The target was the flagellar protein FlgN from Gammaproteobacteria, a chaperone involved in flagellar protein export.

Target sequence: MADENQQARLVSLLTQEEEAAGLLLQSLEEEFTALKAHNAPALEQAVSQKQNCVERLEATGRQRMGLLNQPAGPADAKAIEQRLQDQDKTGNLVQLWRQLQDTATRCQEHNRRNGRLVSAHQDRVTQILGILRGQPIKSGLYGPDGSTVSGSDPHTMVKA

Starting binder, a 63-residue minibinder with two helices: MSREELKAILSRMIRIARRLARANRRAIRIFREIFGGPDDPQDRLVLKTDSRYPESLKLLKAL

Computed backbone of the complex, before any changes:
């Protein structure tokens, strides 16, 4: 009936989500390697792939949410699993969802790790810019509280 | 290396880092909104990093 069509479409969408999540995980590993090696061409390639994968994940995830009539706002992974289990004749939907959740969790962990390296990369850029402007190097132009006291004013730079 | 060559290298480094940070930010949103991932304090650090690039570009242009 209509529910059988929905199950087939959910299988297709979850499969597409898992494919995009797997590619995202691969791009996060490439990003990590490129960040450690300071390899700009590899970073450009990794970020482009990451952007494409994130776009695909968003698109397929929104279609799944529409098919499940999920409420707006932050998703509830356990509630989604229960919705799938209630209509899952073969156990296939729940299996796909659990695999996808595992892949998404690994992506989150890698994304956080890589985010810390991007922050360090930005600190290095700030340091190089400070040297080129002839001003003393400070830990971040914003300081711990985010202030941009006098150090951002070129007129007050002391030439070494 | 010339001043212009160095500025080009820094511009590339800044552009790449900005793209990475924006992709990380979008990924964090997707994990929360679509997959139901938990809130994590480290995600706030990733989001904060994105706000630094406009100042870096301003400093570069002042050279």
């Amino acid at each position: 009936m209509a529910d059988e069509n929905q199950q087939a479409r959910l299988v297709s969408l979850l499969t597409q989500e898992e494919e995009a999540a797997g590619l995202l995980l691969q791009s996060l590993e490439e990003e990590f390697t490129a960040l450690k090696a300071h390899n700009a061409p590899a970073l450009e390639q990794a970020v482009s792939q990451k952007q494409n994968c994130v776009e695909r994940l968003e698109a397929t995830g929104r279609q799944r949410m529409g098919l499940l009539n999920q409420p707006a706002g932050p998703a509830d992974a356990k509630a989604i699993e229960q919705r799938l289990q209630d209509q899952d004749k073969t156990g296939n939907l729940v299996q796909l969802w659990r695999q996808l959740q595992d892949t998404a969790t690994r992506c989150q962990e890698h994304n956080r790790r890589n985010g810390r390296l991007v922050s360090a990369h930005q600190d290095r850029v700030t340091q190089i810019l400070g040297i080129l402007r002839g001003q003393p190097i400070k830990s971040g132009l914003y300081g711990p509280d985010g202030s941009t006291v006098s150090g951002s004013d070129p007129h007050t730079m002391v030439k070494a | 290396m010339s001043r212009e060559e160095l500025k080009a290298i820094l511009s590339r480094m800044i552009r790449i880092a900005r793209r990475l940070a924006r992709a990380n930010r979008r990924a964090i949103r997707i994990f929360r909104e679509i997959f139901g991932g938990p809130d994590d304090p480290q995600d706030r650090l990733v989001l904060k990093t994105d706000s630094r690039y406009p100042e870096s570009l301003k400093l570069l242009k002042a050279l």

The site was a long, mostly helical surface, with charged target residues such as E31, K50, E58 and R112 set among nonpolar ones such as V47, V54, V118 and L129. All structures and outcomes below were computed, and none was tested experimentally.

## Step 1: I30V+E33M+R52Q

Binder I30 packed against target V54 and E58, E33 grazed target M65, and R52 formed a salt bridge with target D123. Recognition of the target was predicted to continue essentially unaltered, so the starting design remained the current lead. V30 lay against target L57 and E58, M33 reached target G61, and Q52 lost the salt bridge, which may have contributed little.

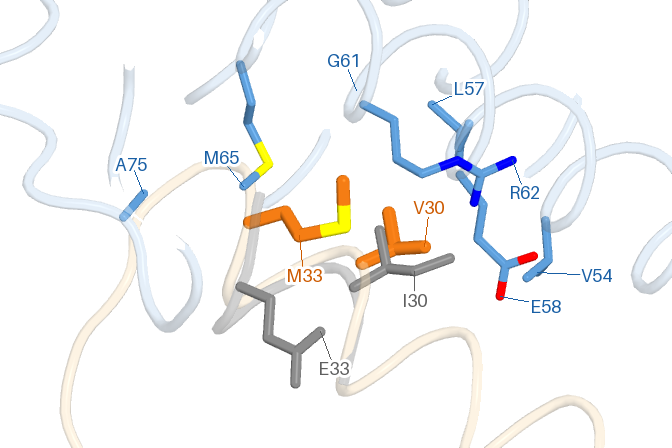
E33M and I30V near target V54, L57, E58 and G61, with old side chains gray, new ones orange and target residues blue. The close-ups each come from a single predicted structure, whose polar contacts are dashed; the description keeps to bonds found in a majority of the models.

## Step 2: L20M+L59V+L63I

Binder L20 sat among target E31, L43, V47 and V118, while L59 and L63 lay by target R133. The predicted binding outcome against the current lead was a wash, and the set was dropped. M20 added target L35, V59 added target L129, and I63 kept the old contacts. These similar nonpolar side chains probably did much the same job.

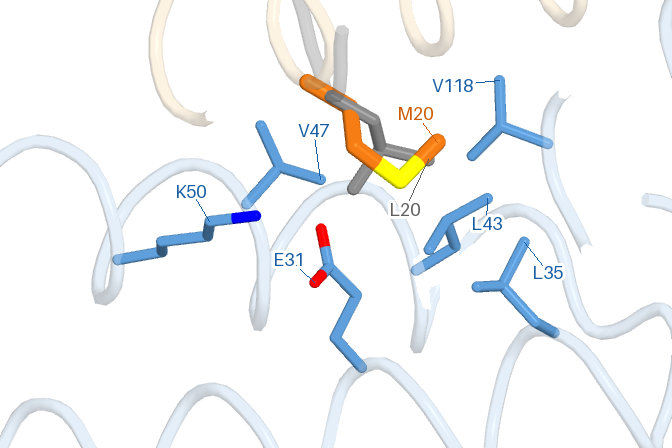
L20M among target E31, L35, L43, V47 and V118.

## Step 3: R19M

Binder R19, in the first helix, touched target V47 and hydrogen-bonded to target S48 and Q51. Modelled affinity was roughly maintained, and the lead stood. M19 packed against all three, with a backbone hydrogen bond to target Q51, suggesting that a positive charge was dispensable here.

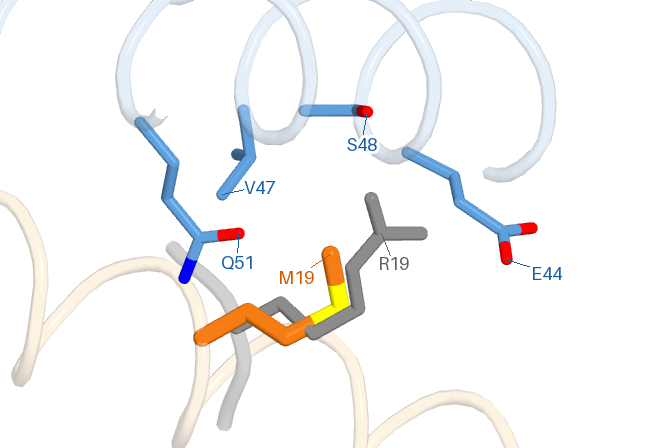
R19M beside target V47, S48 and Q51.

## Step 4: F35N

Binder F35, at the end of the first helix, lay against target L57, W97, L100 and A104. Recognition was predicted to improve, and this became the current lead. N35 hydrogen-bonded to target T105 and the backbone of target Q101. By the next step, binder I34 was seen against target W97, L100 and A104, so the small amide may have gained polar partners while leaving the nonpolar patch to its neighbor.

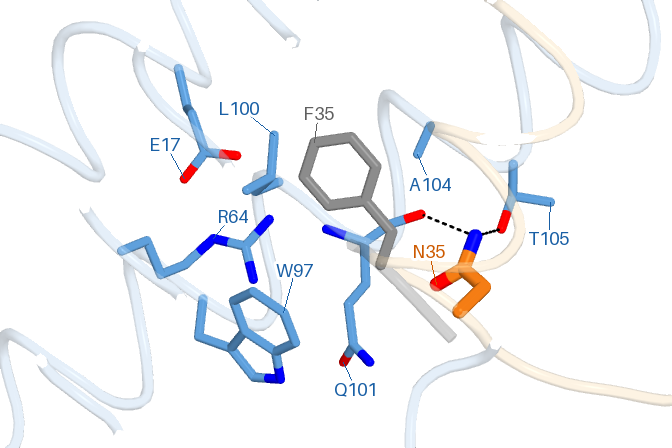
F35N near target W97, L100, Q101, A104 and T105.

## Step 5: R12Y+R19K+L20R+R26K

Along the first helix, binder R12 and R19 paired with target E44, L20 touched target E31, V47, K50 and V118, and R26 paired with target E58. The computed outcome was a gain, and all four mutations were carried forward. Y12 hydrogen-bonded to the backbone of target A40, while K19 made only faint contact. R20 formed a salt bridge with target E31, despite the like charge of target K50 nearby, and K26 paired with target E55 and E58. Better charge matching was a plausible reason, though no mutation was isolated.

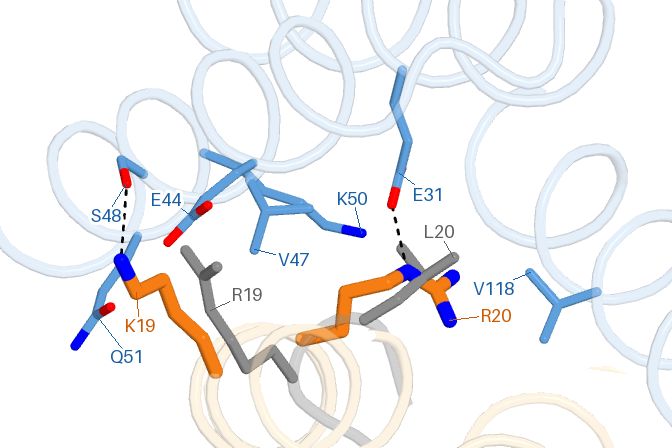
L20R and R19K near target E31, E44, V47, K50 and Q51.

## Step 6: A23V+Y53R+L63M

Binder A23 faced target K50 and Q51, Y53 in the second helix rested on target Q122, and terminal L63 touched target L132 and R133. Predicted affinity decreased relative to the current lead, which was retained. V23 added target V54, but R53 had no stable partner and M63 shifted to target L129. Losing the aromatic contact may have been the cost.

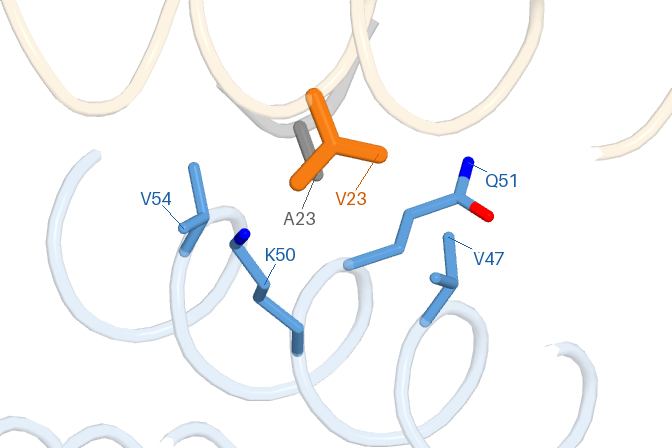
A23V facing target K50, Q51 and V54.

## Step 7: L6Y+N24D+R32I+Y53T

Binder L6 touched target L129, N24 hydrogen-bonded to target K50, R32 had no regular partner, and Y53 lay on target Q122. Recognition was predicted to deteriorate sharply, and the set was discarded. Y6 reached target I128 and L132, D24 paired with target K50, and I32 touched target P74. T53 lost contact, again casting suspicion on that position, although the other mutations could have contributed.

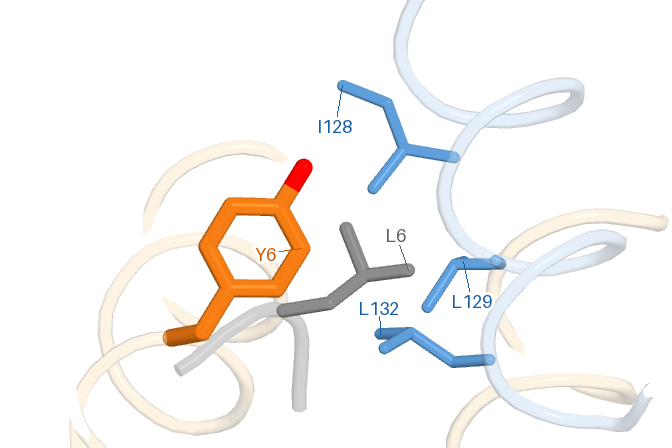
L6Y near target I128, L129 and L132.

## Step 8: K26R+I34R

Binder K26 paired with target E55 and E58, and I34 packed against target W97, L100, Q101 and A104. The modelled outcome was a loss, leaving the lead unchanged. R26 kept both salt bridges. R34 found target E17 but left W97 and L100 and approached the positive target R64. Trading nonpolar packing for a charge beside a like charge was the likelier problem.

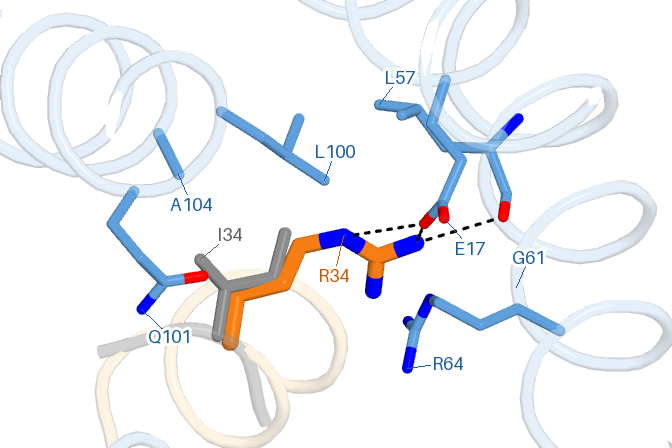
I34R among target E17, R64, L100, Q101 and A104.

## Step 9: K26R+Q42G

Binder K26 again started beside target E55 and E58, while Q42, early in the second helix, touched target R112 and hydrogen-bonded to target R116. Predicted affinity increased, and the pair entered the current lead. R26 retained target V54 and E58, whereas G42 barely reached the target. The contacts did not readily explain the gain, but it strengthened the suspicion that I34R had caused the previous loss.

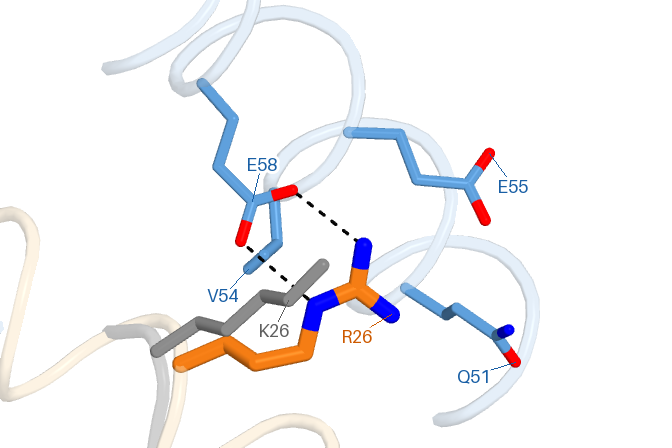
K26R beside target V54, E55 and E58.

## Step 10: L63Y

Binder L63 now rested on target L129. With tyrosine there, recognition was predicted to deteriorate, and leucine stayed. Y63 moved to target L132 and R133, perhaps because the larger ring fitted poorly against L129.

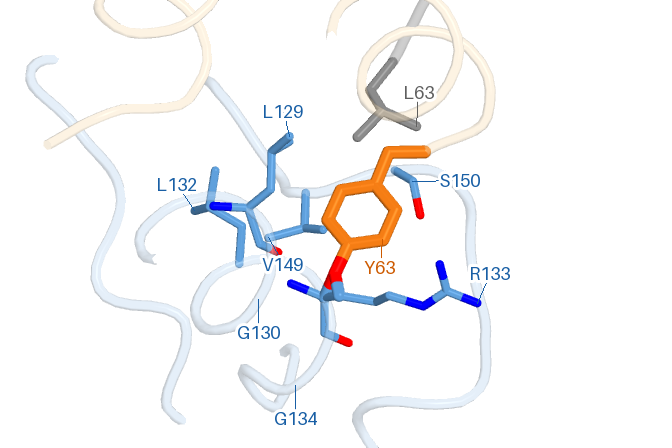
L63Y near target L129, L132 and R133.

## Step 11: D40Q

Binder D40, in the loop between the helices, formed a salt bridge with target R112. The computed outcome against the current lead was a loss, so aspartate was kept. Q40 still touched that arginine but could not pair with its charge, the most likely explanation for this single mutation's effect.

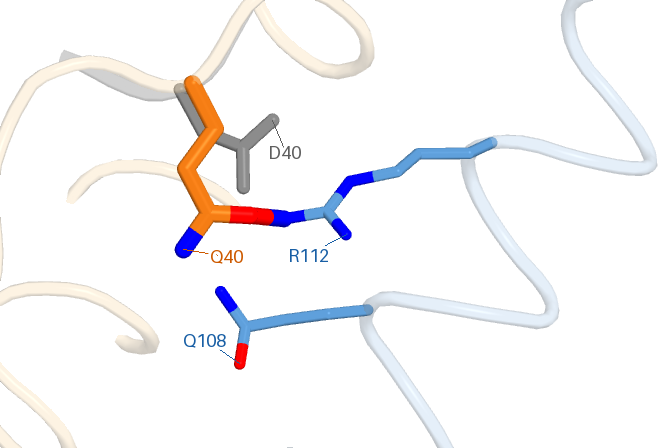
D40Q beside target Q108 and R112.

## Step 12: R20L+R29L+Y53H

Binder R20 paired with target E31, R29 brushed target E58, and Y53 now packed against target V118, H121 and Q122. Modelled affinity decreased steeply, and the lead stood. L20 regained target L43 and V118 but gave up the salt bridge, while neither L29 nor H53 held a lasting contact. Lost charge pairing and lost tyrosine packing could both have mattered.

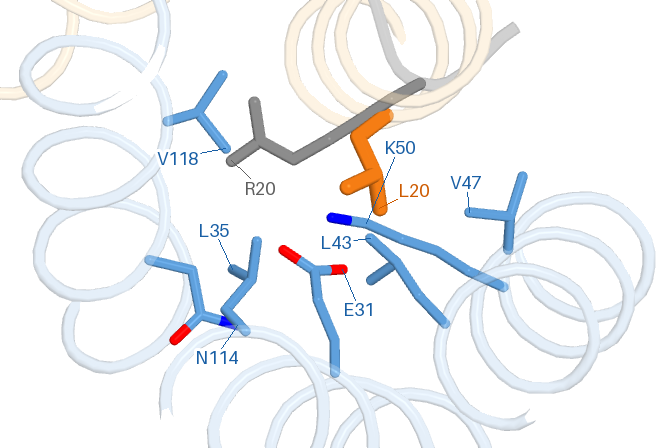
R20L among target E31, L43, V47 and V118.

## Step 13: L57Y

Binder L57, in the second helix, only grazed target V125. Recognition was predicted to deteriorate severely, and the mutation was dropped. Y57 found no stable target partner, and binder T49 and Y53 both lost target V118. The bulky ring may have disturbed how the helix sat, an indirect effect from a nearly noncontacting position.

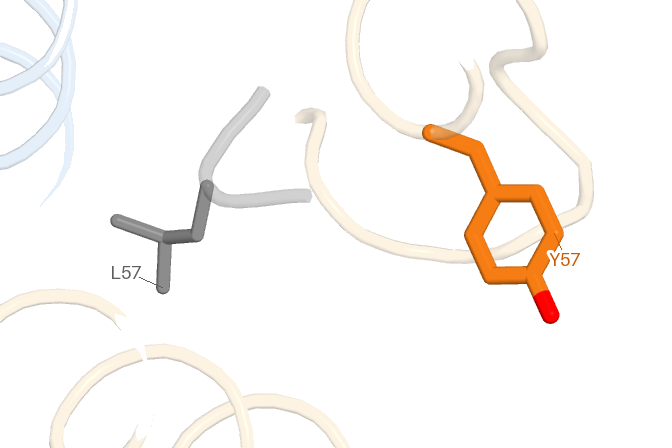
L57Y, with the old binder overlaid on the new pose and no target residue close enough to be drawn.

## Step 14: I30Y+G36L

Binder I30 packed against target V54, L57 and E58, and loop residue G36 lay just within reach of target P74 and A75. The predicted outcome was a large loss, so neither mutation was kept. Y30 hydrogen-bonded to target E17 but left V54 and E58, and L36 touched target A75 and D76. The ring may have been too large, or the loop may have needed glycine's flexibility.

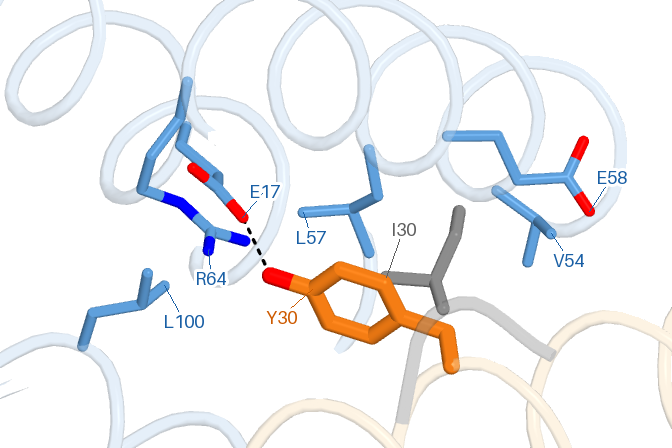
I30Y near target E17, V54, L57 and E58.

## Step 15: A23V+A27L+L59A

Binder A23 touched target K50, A27 hardly reached target V54, and L59 skimmed target L129 and R133. Computed affinity increased, and this became the current lead. V23 added target Q51, L27 packed against target L24 and V54, and A59 settled on target L129. The larger first-helix side chains probably filled spare room, though credit could not be divided. A23V had also appeared in step 6, suggesting that its companions caused that loss.

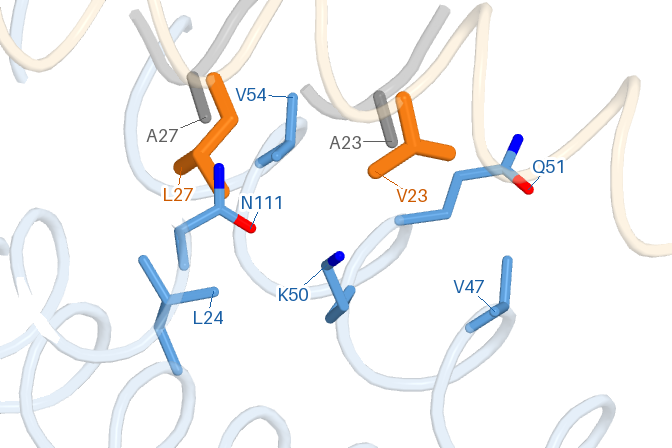
A23V and A27L against target L24, K50, Q51 and V54.

## Step 16: Y12W+L45A+Y53N+L63Q

Binder Y12 touched target A40 and P41 and hydrogen-bonded to target E44. L45 lay on target R116 and S119, Y53 on target V118, H121 and Q122, and L63 on target L129 and L132. Recognition was predicted to deteriorate greatly, and the set was discarded. W12 kept only target A40, A45 and N53 lost contact, and Q63 barely met target R133. The loss was probably spread over both helices.

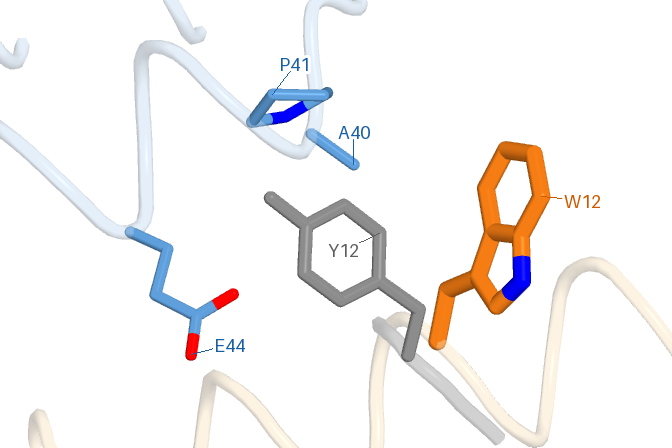
Y12W near target A40, P41 and E44.

## The resulting design

The overall best came from step 15 and carried R12Y+R19K+L20R+A23V+A27L+F35N+Q42G+L59A, with position 26 back at its original arginine. Its predicted binding was far better than the starting design's, with a confidently modelled interface.

Final sequence: MSREELKAILSYMIRIARKRARVNRRLIRIFREINGGPDDPGDRLVLKTDSRYPESLKALKAL

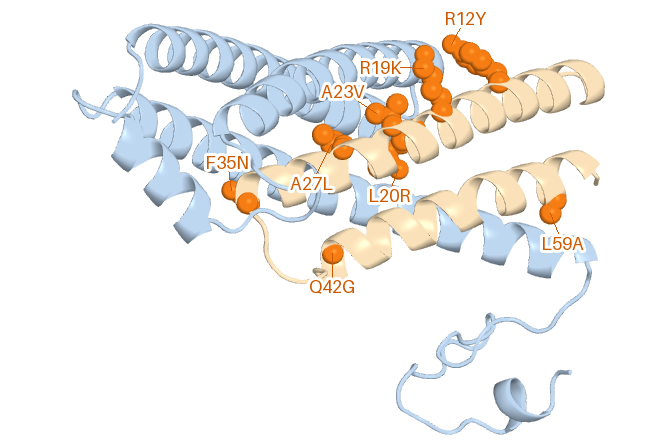
The final complex, with the target pale blue, the binder pale orange and side chains that differ from the start as orange spheres.

## What the target wanted

Along the binder's first helix, the predictions favored aliphatic side chains at 23, 27, 30 and 34, running from target K50 and V54 to W97 and L100, with F31 against target L24 and C107. A small polar residue at 35 suited target T105. Y12 lay by target E44, positive residues at 20 and 26 met target E31 and E58, and acidic D40 and D43 met target R112. On the second helix and tail, the favored design kept Y53 against target V118, H121 and Q122, and leucines at 60 and 63 against target L129.

The clearest things to avoid, each tested alone, were neutralizing D40 with glutamine and placing tyrosine at 57 or 63. Arginine at 34, tyrosine at 30 and every replacement of Y53 also came with predicted losses, though always alongside other mutations.